# Design review: a minibinder against RsfS

The target is the bacterial ribosomal silencing factor RsfS.

Target sequence: MNNLDIAKAIGKAAQDKKASRLVIQDLRNRSDICDYQVVCSASSDRQTQAICSSIEEYLKKNLQVRPIAIEGKQTGHWILIDYGSVIVHVFLEEIRDYYALEDLWSDADLVHLED

Starting binder sequence: MRRALKKAFKIFMRLLEQAEEKAKERGDVDVDEVFEQLFNRFLEDFGFSPEAVETVRELFEKLRRR

The predicted pose of the binder on its target:
């Protein structure tokens, strides 16, 4: 199982829970933090938490992959899910706009999901 | 938990570098104030426990000085 497949599965699970503005950035050769960064958002903390749970359940069930760690799930304001070389961010919309995290690597190639 | 904090910290440092660069371009903002405002917002958004806040601050100060 490669990290691109993990990132795409994360994206699919997030879309299934109606995450907004899903973005997958290819950060290979651009960052030492991760190979792929997945960013999405939702309008309520309950929805961000539901998206996080959907991602966890989907990857566990379908890929037998579990996160190394999860931060911020308790508040649901900024949830960081660490899958090693793939990092997932699930934001409240307002908080995503404040940090503009994806702009740190605005020149990164984007990974596109097929419907 | 330690690994997730390390990743969150690395991301915070990149956000801080960007914020400080923008502040310097404007020439009208105290860099230390930029750090405190961003750091306090970061702590609030992740919801670190009161016990963890001081540990996270100490780690950030150590790495920031490098």
């Amino acid at each position: 199982m490669n990290n691109l497949d993990i990132a795409k599965a994360i994206g699919k699970a997030a879309q299934d829970k109606k995450a907004s503005r899903l973005v997958i950035q290819d950060l290979r050769n651009r960052s030492d933090i991760c190979d792929y960064q997945v960013v999405c958002s939702a309008s309520s903390d309950r929805q961000t938490q539901a998206i996080c749970s959907s991602i966890e359940e989907y990857l566990k069930k379908n890929l037998q992959v579990r996160p190394i760690a999860i931060e911020g799930k308790q508040t649901g304001h900024w949830i960081l899910i660490d899958y090693g070389s793939v990092i997932v961010h699930v934001f409240l919309e307002e908080i995503r706009d404040y940090y503009a995290l994806e702009d740190l690597w605005s020149d990164a190639d984007l990974v596109h999901l097929e419907d | 938990m330690r690994r997730a904090l390390k990743k969150a910290f690395k991301i915070f440092m990149r956000l801080l570098e960007q914020a400080e660069e923008k502040a310097k371009e404007r020439g009208d903002v105290d860099v230390d104030e930029v750090f405190e405002q961003l750091f306090n917002r970061f702590l609030e958004d992740f919801g670190f426990s009161p016990e963890a806040v001081e540990t996270v601050r100490e780690l950030f100060e150590k790495l920031r000085r490098r």

All structures and binding effects described here are computed rather than measured.

## 1. K7T/L15Y

The binder bearing K7T/L15Y is predicted to bind worse than the starting sequence, which remains the working design. In the binder's first helix, Lys7 forms a salt bridge with target Asp82 and a hydrogen bond to the Gly84 backbone. The short, neutral Thr7 keeps only a contact with Ile87. Binder Leu15 lies against target Tyr99, Leu101 and Leu104, whereas Tyr15 meets only Tyr99. Either loss could explain the decline.

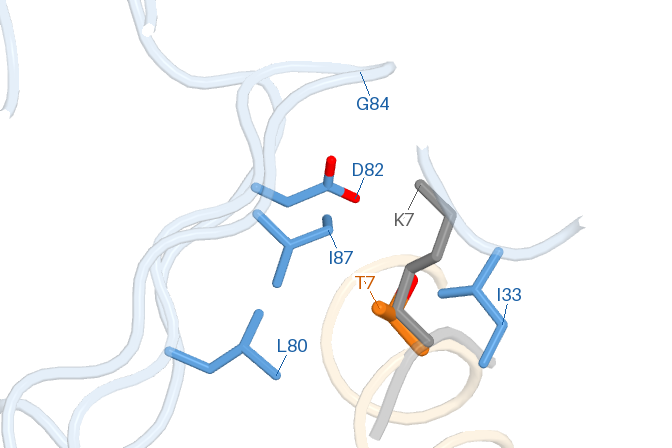
K7T near target Asp82, Gly84 and Ile87, with the old side chain gray, the new one orange and target residues blue. These views use one predicted model apiece and draw its polar contacts as dashes; the text goes by what most predictions agree on, which may be fewer bonds.

## 2. A19F/F46M

Carrying A19F/F46M, the binder is predicted to bind better than the working design. Binder Ala19 has no lasting target contact, but the larger Phe19 reaches target Tyr98. In the second helix, Met46 preserves the contacts Phe46 makes with target Glu71, Trp78 and Leu80. The added aromatic contact is a plausible source of the gain, though neither substitution is tested alone. Both are carried forward.

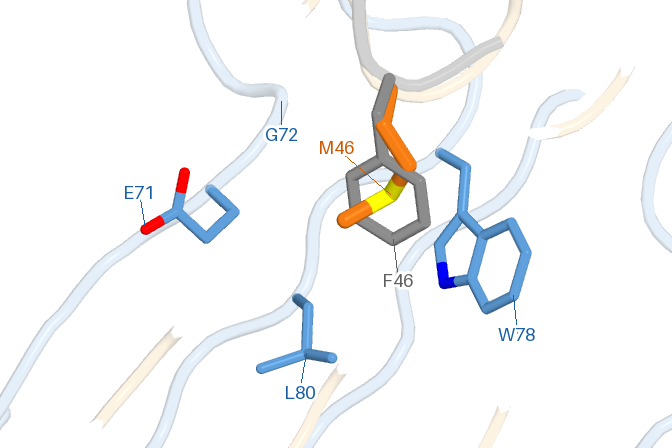
F46M beside target Glu71, Trp78 and Leu80.

## 3. D45V/M46Y

The D45V/M46Y variant's predicted affinity falls sharply, and no reliable bound structure emerges. In the working design, binder Asp45 hydrogen-bonds to target Tyr99 and, through a backbone interaction, to Thr75, while also contacting Ile95. Valine has no side-chain hydrogen-bonding group, and tyrosine puts a rigid ring and hydroxyl where Met46 meets target Trp78. Either could disrupt this patch, so the pair is dropped.

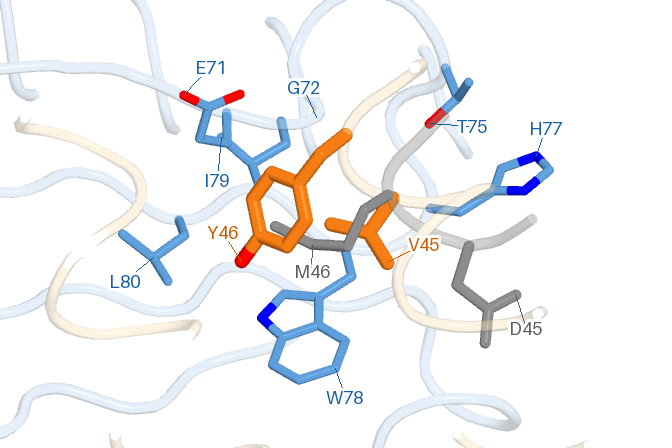
D45V/M46Y laid onto the earlier design's pose, near target Glu71, Thr75, Trp78 and Leu80.

## 4. R2T/K10M

From what the model says, R2T/K10M likely has little effect on binding. Binder position 2 trades a salt bridge with target Glu71 for a hydrogen bond. Met10 gives up the salt bridge from Lys10 to target Asp32 but still rests against Ile33. Neither charge pair appears essential, and the working design is unchanged.

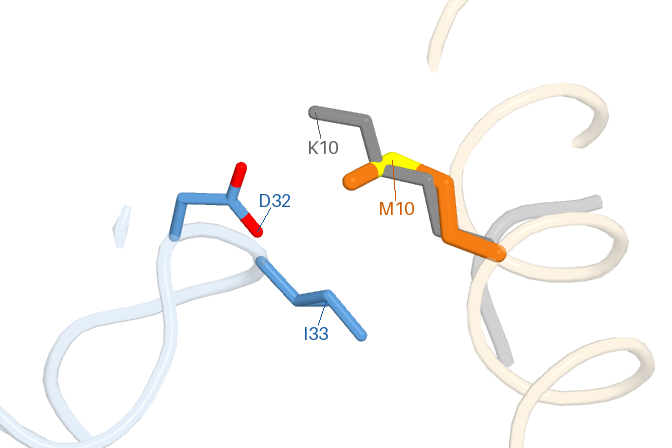
K10M beside target Asp32 and Ile33.

## 5. R14D/F42L

If R14D/F42L is made, binding is likely to be far poorer. Binder Arg14 stretches along target Leu104 and Trp105, while the shorter, acidic Asp14 reaches only Leu104. Leu42 retains the Trp78 contact and Tyr99 backbone hydrogen bond of binder Phe42, but binder Leu15 loses touch with Tyr99. Two smaller side chains may cover this hydrophobic surface less well. Neither is kept.

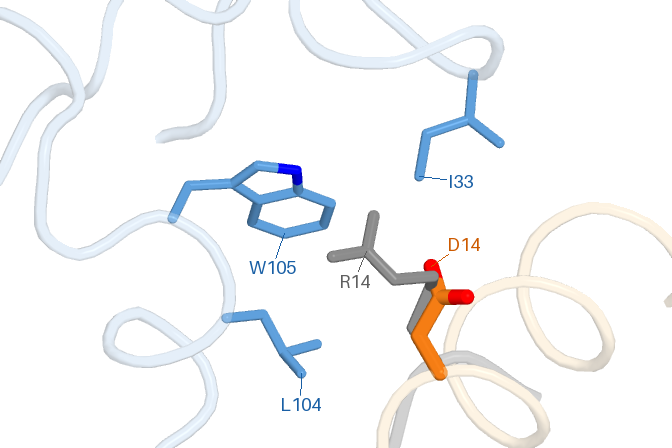
R14D near target Ile33, Leu104 and Trp105.

## 6. A4T/L15I/K22E

The binder bearing A4T/L15I/K22E is expected to hold the target better than the working design. Binder Ala4 contacts target Ala69 and Glu71; Thr4 keeps Ala69 and exchanges Glu71 for Asp82, a carboxylate well suited to accept its new hydrogen bond. Binder Ile15 retains target Tyr99 and Leu101 but gives up Trp78 and Leu104. Position 22 stays clear of the target. The hydrogen bond may supply the gain, though it is not isolated. All three substitutions join the working design.

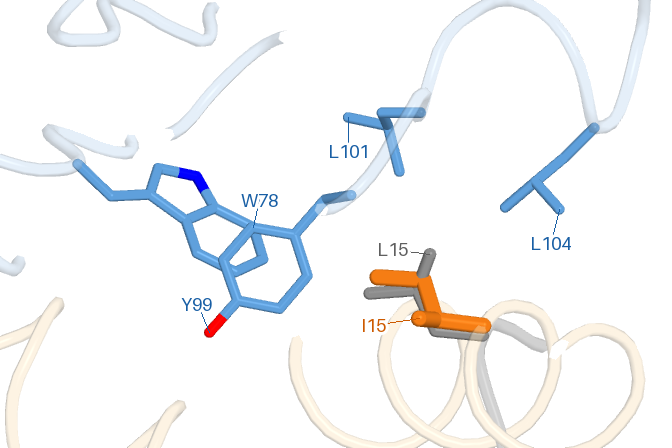
L15I among target Trp78, Tyr99, Leu101 and Leu104.

## 7. I11T/F42Y/M46S

Carrying I11T/F42Y/M46S, the binder is predicted to bind far worse, with no dependable placement on the target. In the working design, Ile11 contacts target Ile33, while Phe42 and Met46 both meet target Trp78. Each substitution brings a hydroxyl into a largely nonpolar contact, and serine also removes bulk. Burying unpaired polar groups is costly and may explain the result. The set is discarded.

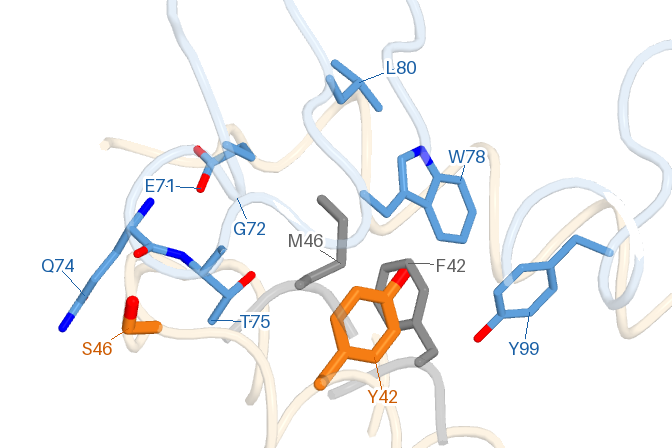
F42Y and M46S laid onto the earlier design's pose, near target Glu71, Trp78, Leu80 and Tyr99.

## 8. K10E/F19L

The K10E/F19L variant's computed affinity decreases, so it is set aside. Binder Glu10 loses the salt bridge to target Asp32, brings a like charge near it and only grazes Ile33. Binder Leu19 fails to hold the contact Phe19 makes with target Tyr98. Since trial 4 tolerates losing that salt bridge, repulsion or reduced hydrophobic contact is the likelier cause.

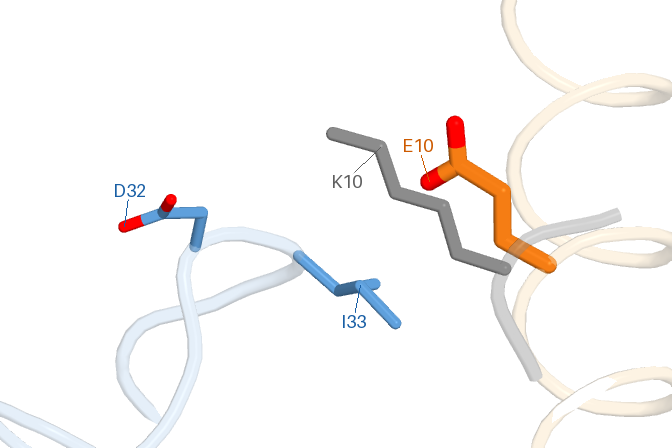
K10E beside target Asp32 and Ile33.

## 9. K10Y/R14S/F19Y

The model suggests that K10Y/R14S/F19Y diminishes binding. Binder Tyr10 keeps target Ile33 without the Asp32 salt bridge. Ser14 touches target Leu104 but lacks the arginine's hydrogen bond to that backbone and its reach to Trp105. Binder Tyr19 keeps target Tyr98 and adds a hydrogen bond to its backbone. Shortening position 14 is a reasonable suspect, as in trial 5, and the working design stands.

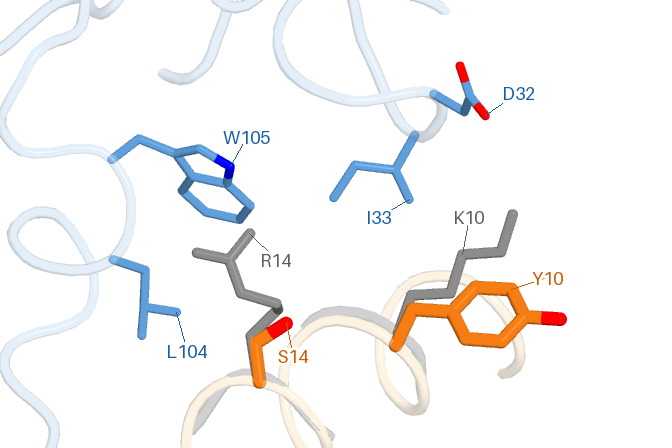
K10Y and R14S near target Asp32, Ile33, Leu104 and Trp105.

## 10. L38A/V53E

If L38A/V53E is made, binding is predicted to be better. Binder Leu38 rests against target Tyr99, whereas Ala38 only brushes Tyr98. Position 53, in the third helix, makes no sustained target contact as valine or glutamate. Elsewhere, binder Leu5 and Phe48 gain contact with target Glu71, and Ile11 replaces Ile15 against target Leu101; the Lys10 salt bridge disappears. The binder may settle differently with less bulk at 38, but the contacts do not clearly explain the gain. Both substitutions are adopted.

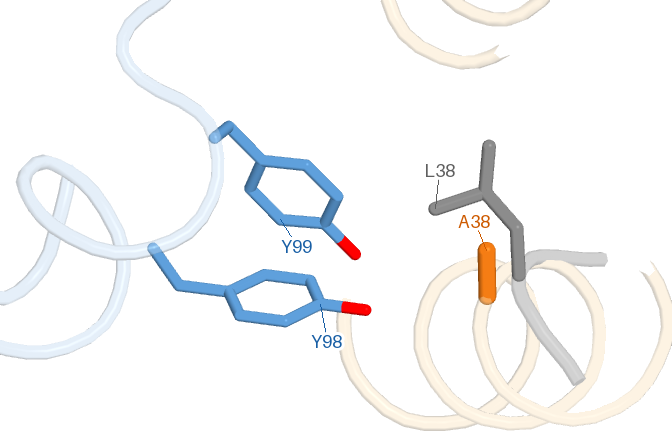
L38A beside target Tyr98 and Tyr99.

## 11. Q18R/E36R

The binder bearing Q18R/E36R is predicted to bind about as well as the working design, which is retained. Binder Gln18 skims target Leu104, while the longer Arg18 hydrogen-bonds to the backbone of target Tyr99 and Ala100. Position 36 stays off the interface. The new bonds bring no evident benefit, perhaps because they merely replace bonds to water.

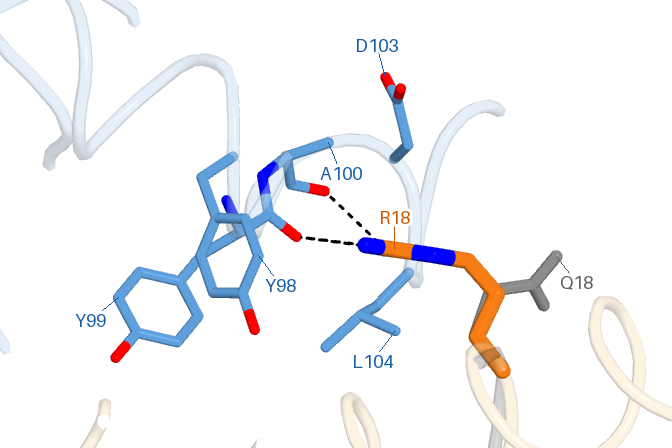
Q18R near target Tyr99, Ala100 and Leu104.

## 12. R14S/F42V/M46L

Carrying R14S/F42V/M46L, the binder is expected to bind much more weakly. Binder Ser14 loses target Trp105 and scarcely reaches Leu104. Val42 still meets target Trp78 and Tyr99, and Leu46 keeps Trp78 but loses Glu71. Positions 42 and 46 remain hydrophobic, so their size and shape may matter too, although the change at 14 clouds that inference. None is kept.

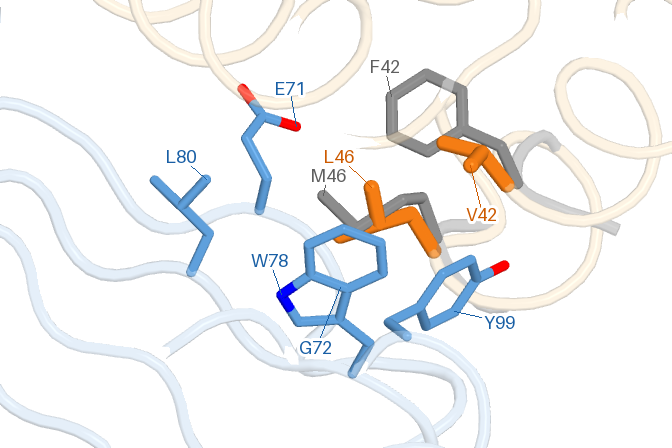
F42V and M46L near target Glu71, Trp78, Leu80 and Tyr99.

## 13. L5Y/K7W/F48Y

The L5Y/K7W/F48Y variant's modelled affinity drops steeply, and it is not pursued. Binder Trp7 spreads across target Ile33, Cys34, Gln37, Ile87 and Trp105, but forfeits the lysine's bonds to Asp82 and the Gly84 backbone. Binder Thr4 also loses its hydrogen bond to Asp82. Tyrosines at 5 and at loop position 48 make only glancing contact with target Glu71, where leucine and phenylalanine sit closely. The broad tryptophan contact apparently cannot offset these losses.

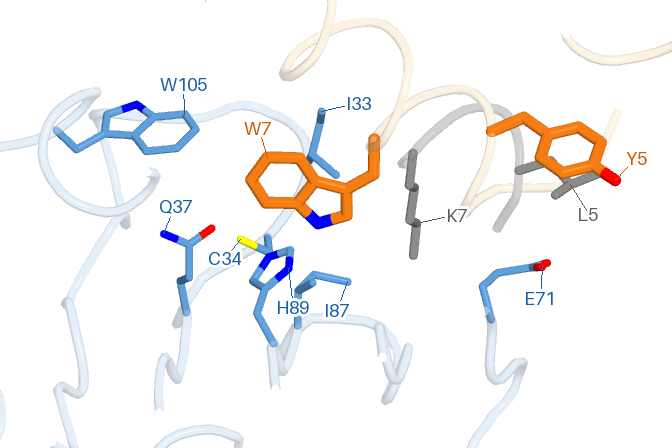
L5Y and K7W near target Ile33, Cys34, Gln37, Glu71, Ile87 and Trp105.

## 14. K7G/A8R/R41K

According to the model, K7G/A8R/R41K likely diminishes binding greatly. Binder Ala8 only grazes target Leu80, whereas Arg8 lies along Trp78 and Leu80, forms a salt bridge with Glu71 and hydrogen-bonds to the Trp78 backbone. Binder Lys41 keeps the arginine's contact with target Tyr98. Gly7, however, loses the bonds to Asp82 and Gly84 and may destabilize the helix, and Thr4 again leaves Asp82. Losing Lys7 is a plausible cause, and the set is dropped.

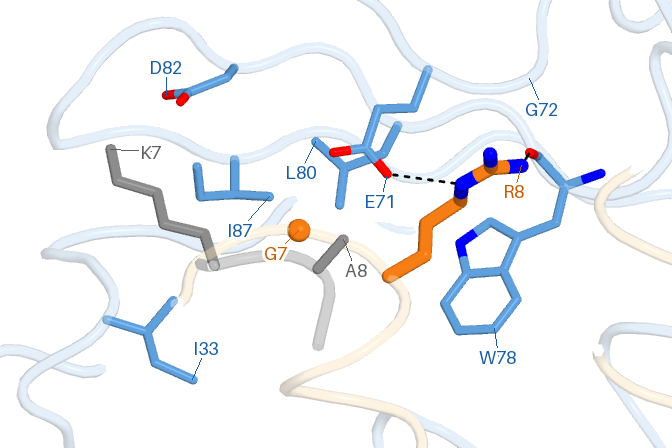
K7G and A8R near target Glu71, Trp78, Leu80 and Asp82.

## 15. A8K/R41A/E44D

If A8K/R41A/E44D is made, binding is likely to be poorer. Binder Lys8 contacts target Trp78 and Leu80 and hydrogen-bonds to the backbone of Glu71 and Trp78, while binder Met46 loses both Glu71 and Trp78. Ala41 still touches target Tyr98, and position 44 remains only marginally in contact with target Thr75 and His77. A long side chain at 8 may compete with Met46 for space, although shortening Arg41 could also contribute. The working design stays.

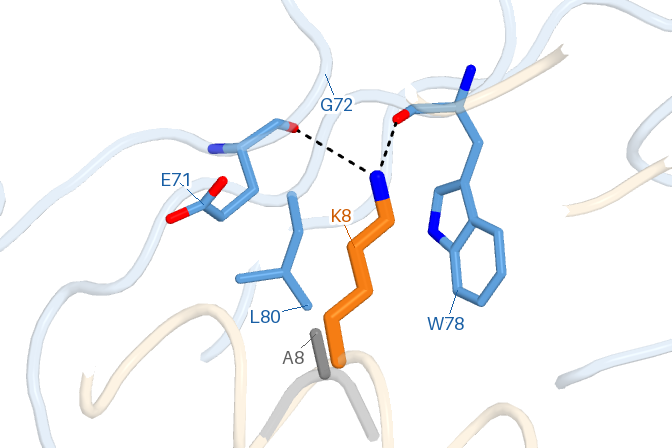
A8K beside target Glu71, Trp78 and Leu80.

## 16. E36R/R41L/M46Q

The binder bearing E36R/R41L/M46Q is predicted to bind far worse than the working design. Arg36 again stays off the interface, and Leu41 keeps target Tyr98. Binder Gln46 hydrogen-bonds to the target Trp78 backbone but loses the methionine's close fit against Trp78 and Glu71. With E36R tolerated in trial 11, suspicion falls on the other two substitutions, especially the polar amide in a hydrophobic site. None is adopted.

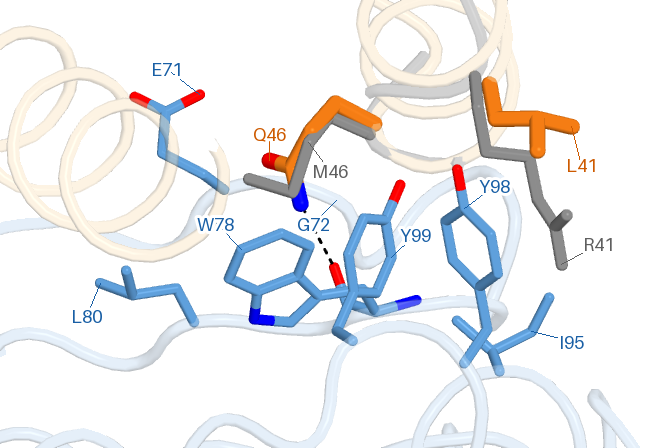
R41L and M46Q near target Glu71, Trp78, Tyr98 and Tyr99.

## 17. I11A/R41F/E44W

Carrying I11A/R41F/E44W, the binder shows a large loss in predicted binding, and its position on the target is uncertain. In the working design, Ile11 sits among target Ile33, His89 and Leu101, a space alanine would probably underfill. The rings at binder positions 41 and 44 might also crowd target Tyr98, Thr75 or His77. Without a trustworthy structure these remain conjectures, and the variant is dropped.

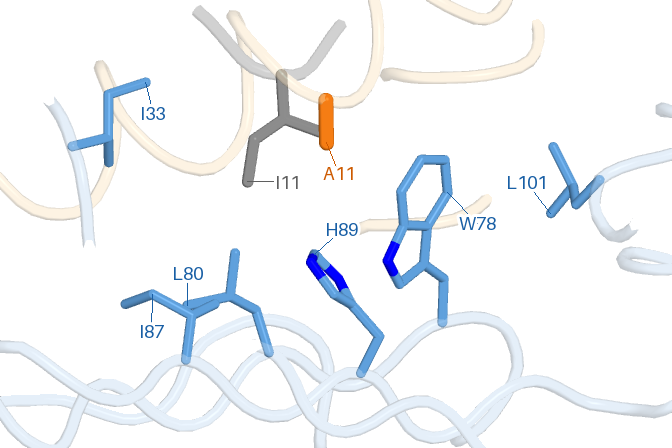
I11A among target Ile33, Trp78, His89 and Leu101.

## 18. V31P/L59Q

The V31P/L59Q variant's predicted affinity is roughly maintained, leaving the working design in place. These positions, in the binder's second and third helices, make no persistent target contact before or after substitution. Contacts shift elsewhere, with binder Ile15 gaining target Leu101 and Leu104 while Leu5 and Phe48 lose Glu71, but with no apparent net effect.

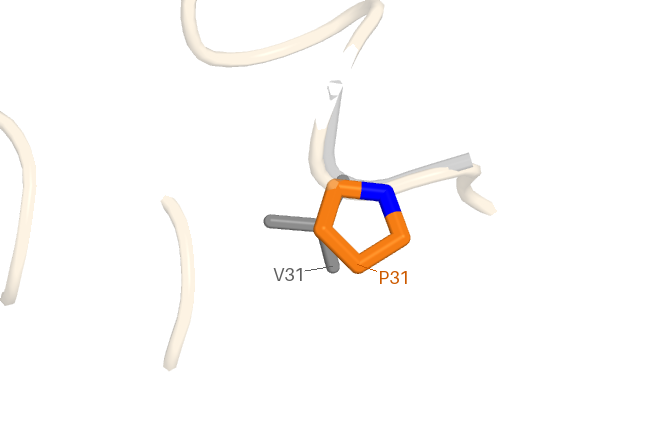
V31P, with no target residue close enough to be drawn.

## The resulting design

The best design overall comes from trial 10 and carries A4T/L15I/A19F/K22E/L38A/F46M/V53E. It is predicted to bind far better than the starting sequence, with a confidently modelled interface.

Final binder sequence: MRRTLKKAFKIFMRILEQFEEEAKERGDVDVDEVFEQAFNRFLEDMGFSPEAEETVRELFEKLRRR

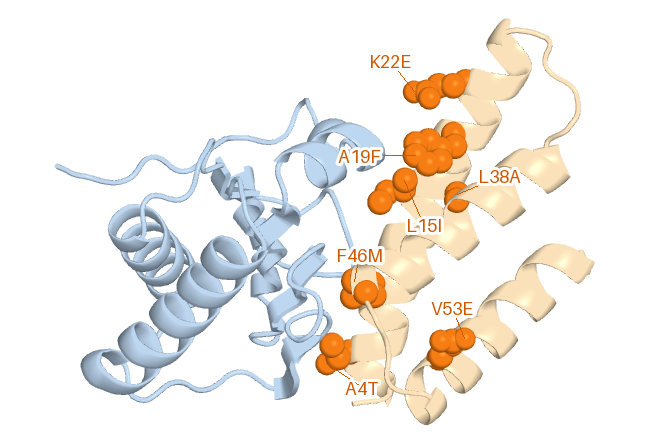
The whole final complex, with the target pale blue, the binder pale orange and side chains that differ from the start as orange spheres.

## What RsfS wants from a binder

The predictions favor hydrophobic coverage by the binder's first two helices, supported by specific polar bonds. Every trial combines substitutions, so preferences at single positions are inferences.

Target Trp78 is best served here by binder Phe42 and Met46, with phenylalanine also workable at 46. Binder Ile11 fills the space by target Ile33, His89 and Leu101, Ile15 meets Tyr99, and aromatic Phe19 joins Arg41 against Tyr98. A long side chain at binder position 14, arginine here, reaches target Leu104 and Trp105.

Among polar contacts, the predictions favor binder Lys7 bonded to target Asp82 and the Gly84 backbone, with the Thr4 hydroxyl also engaging Asp82. Every variant lacking Lys7 is predicted to bind worse. Binder Asp45, hydrogen-bonded to target Tyr99 and Thr75, is also worth preserving. The salt bridges from binder positions 2 and 10 appear dispensable, and alanine suffices at 38.

The predictions disfavor smaller or more polar residues at binder positions 11, 42 and 46, short ones at 14, an acid at 10 near target Asp32, and long basic side chains at 8. Added contacts alone are a poor guide: Trp7, Arg8 and Arg18 all make new ones, yet none of their variants improves predicted binding.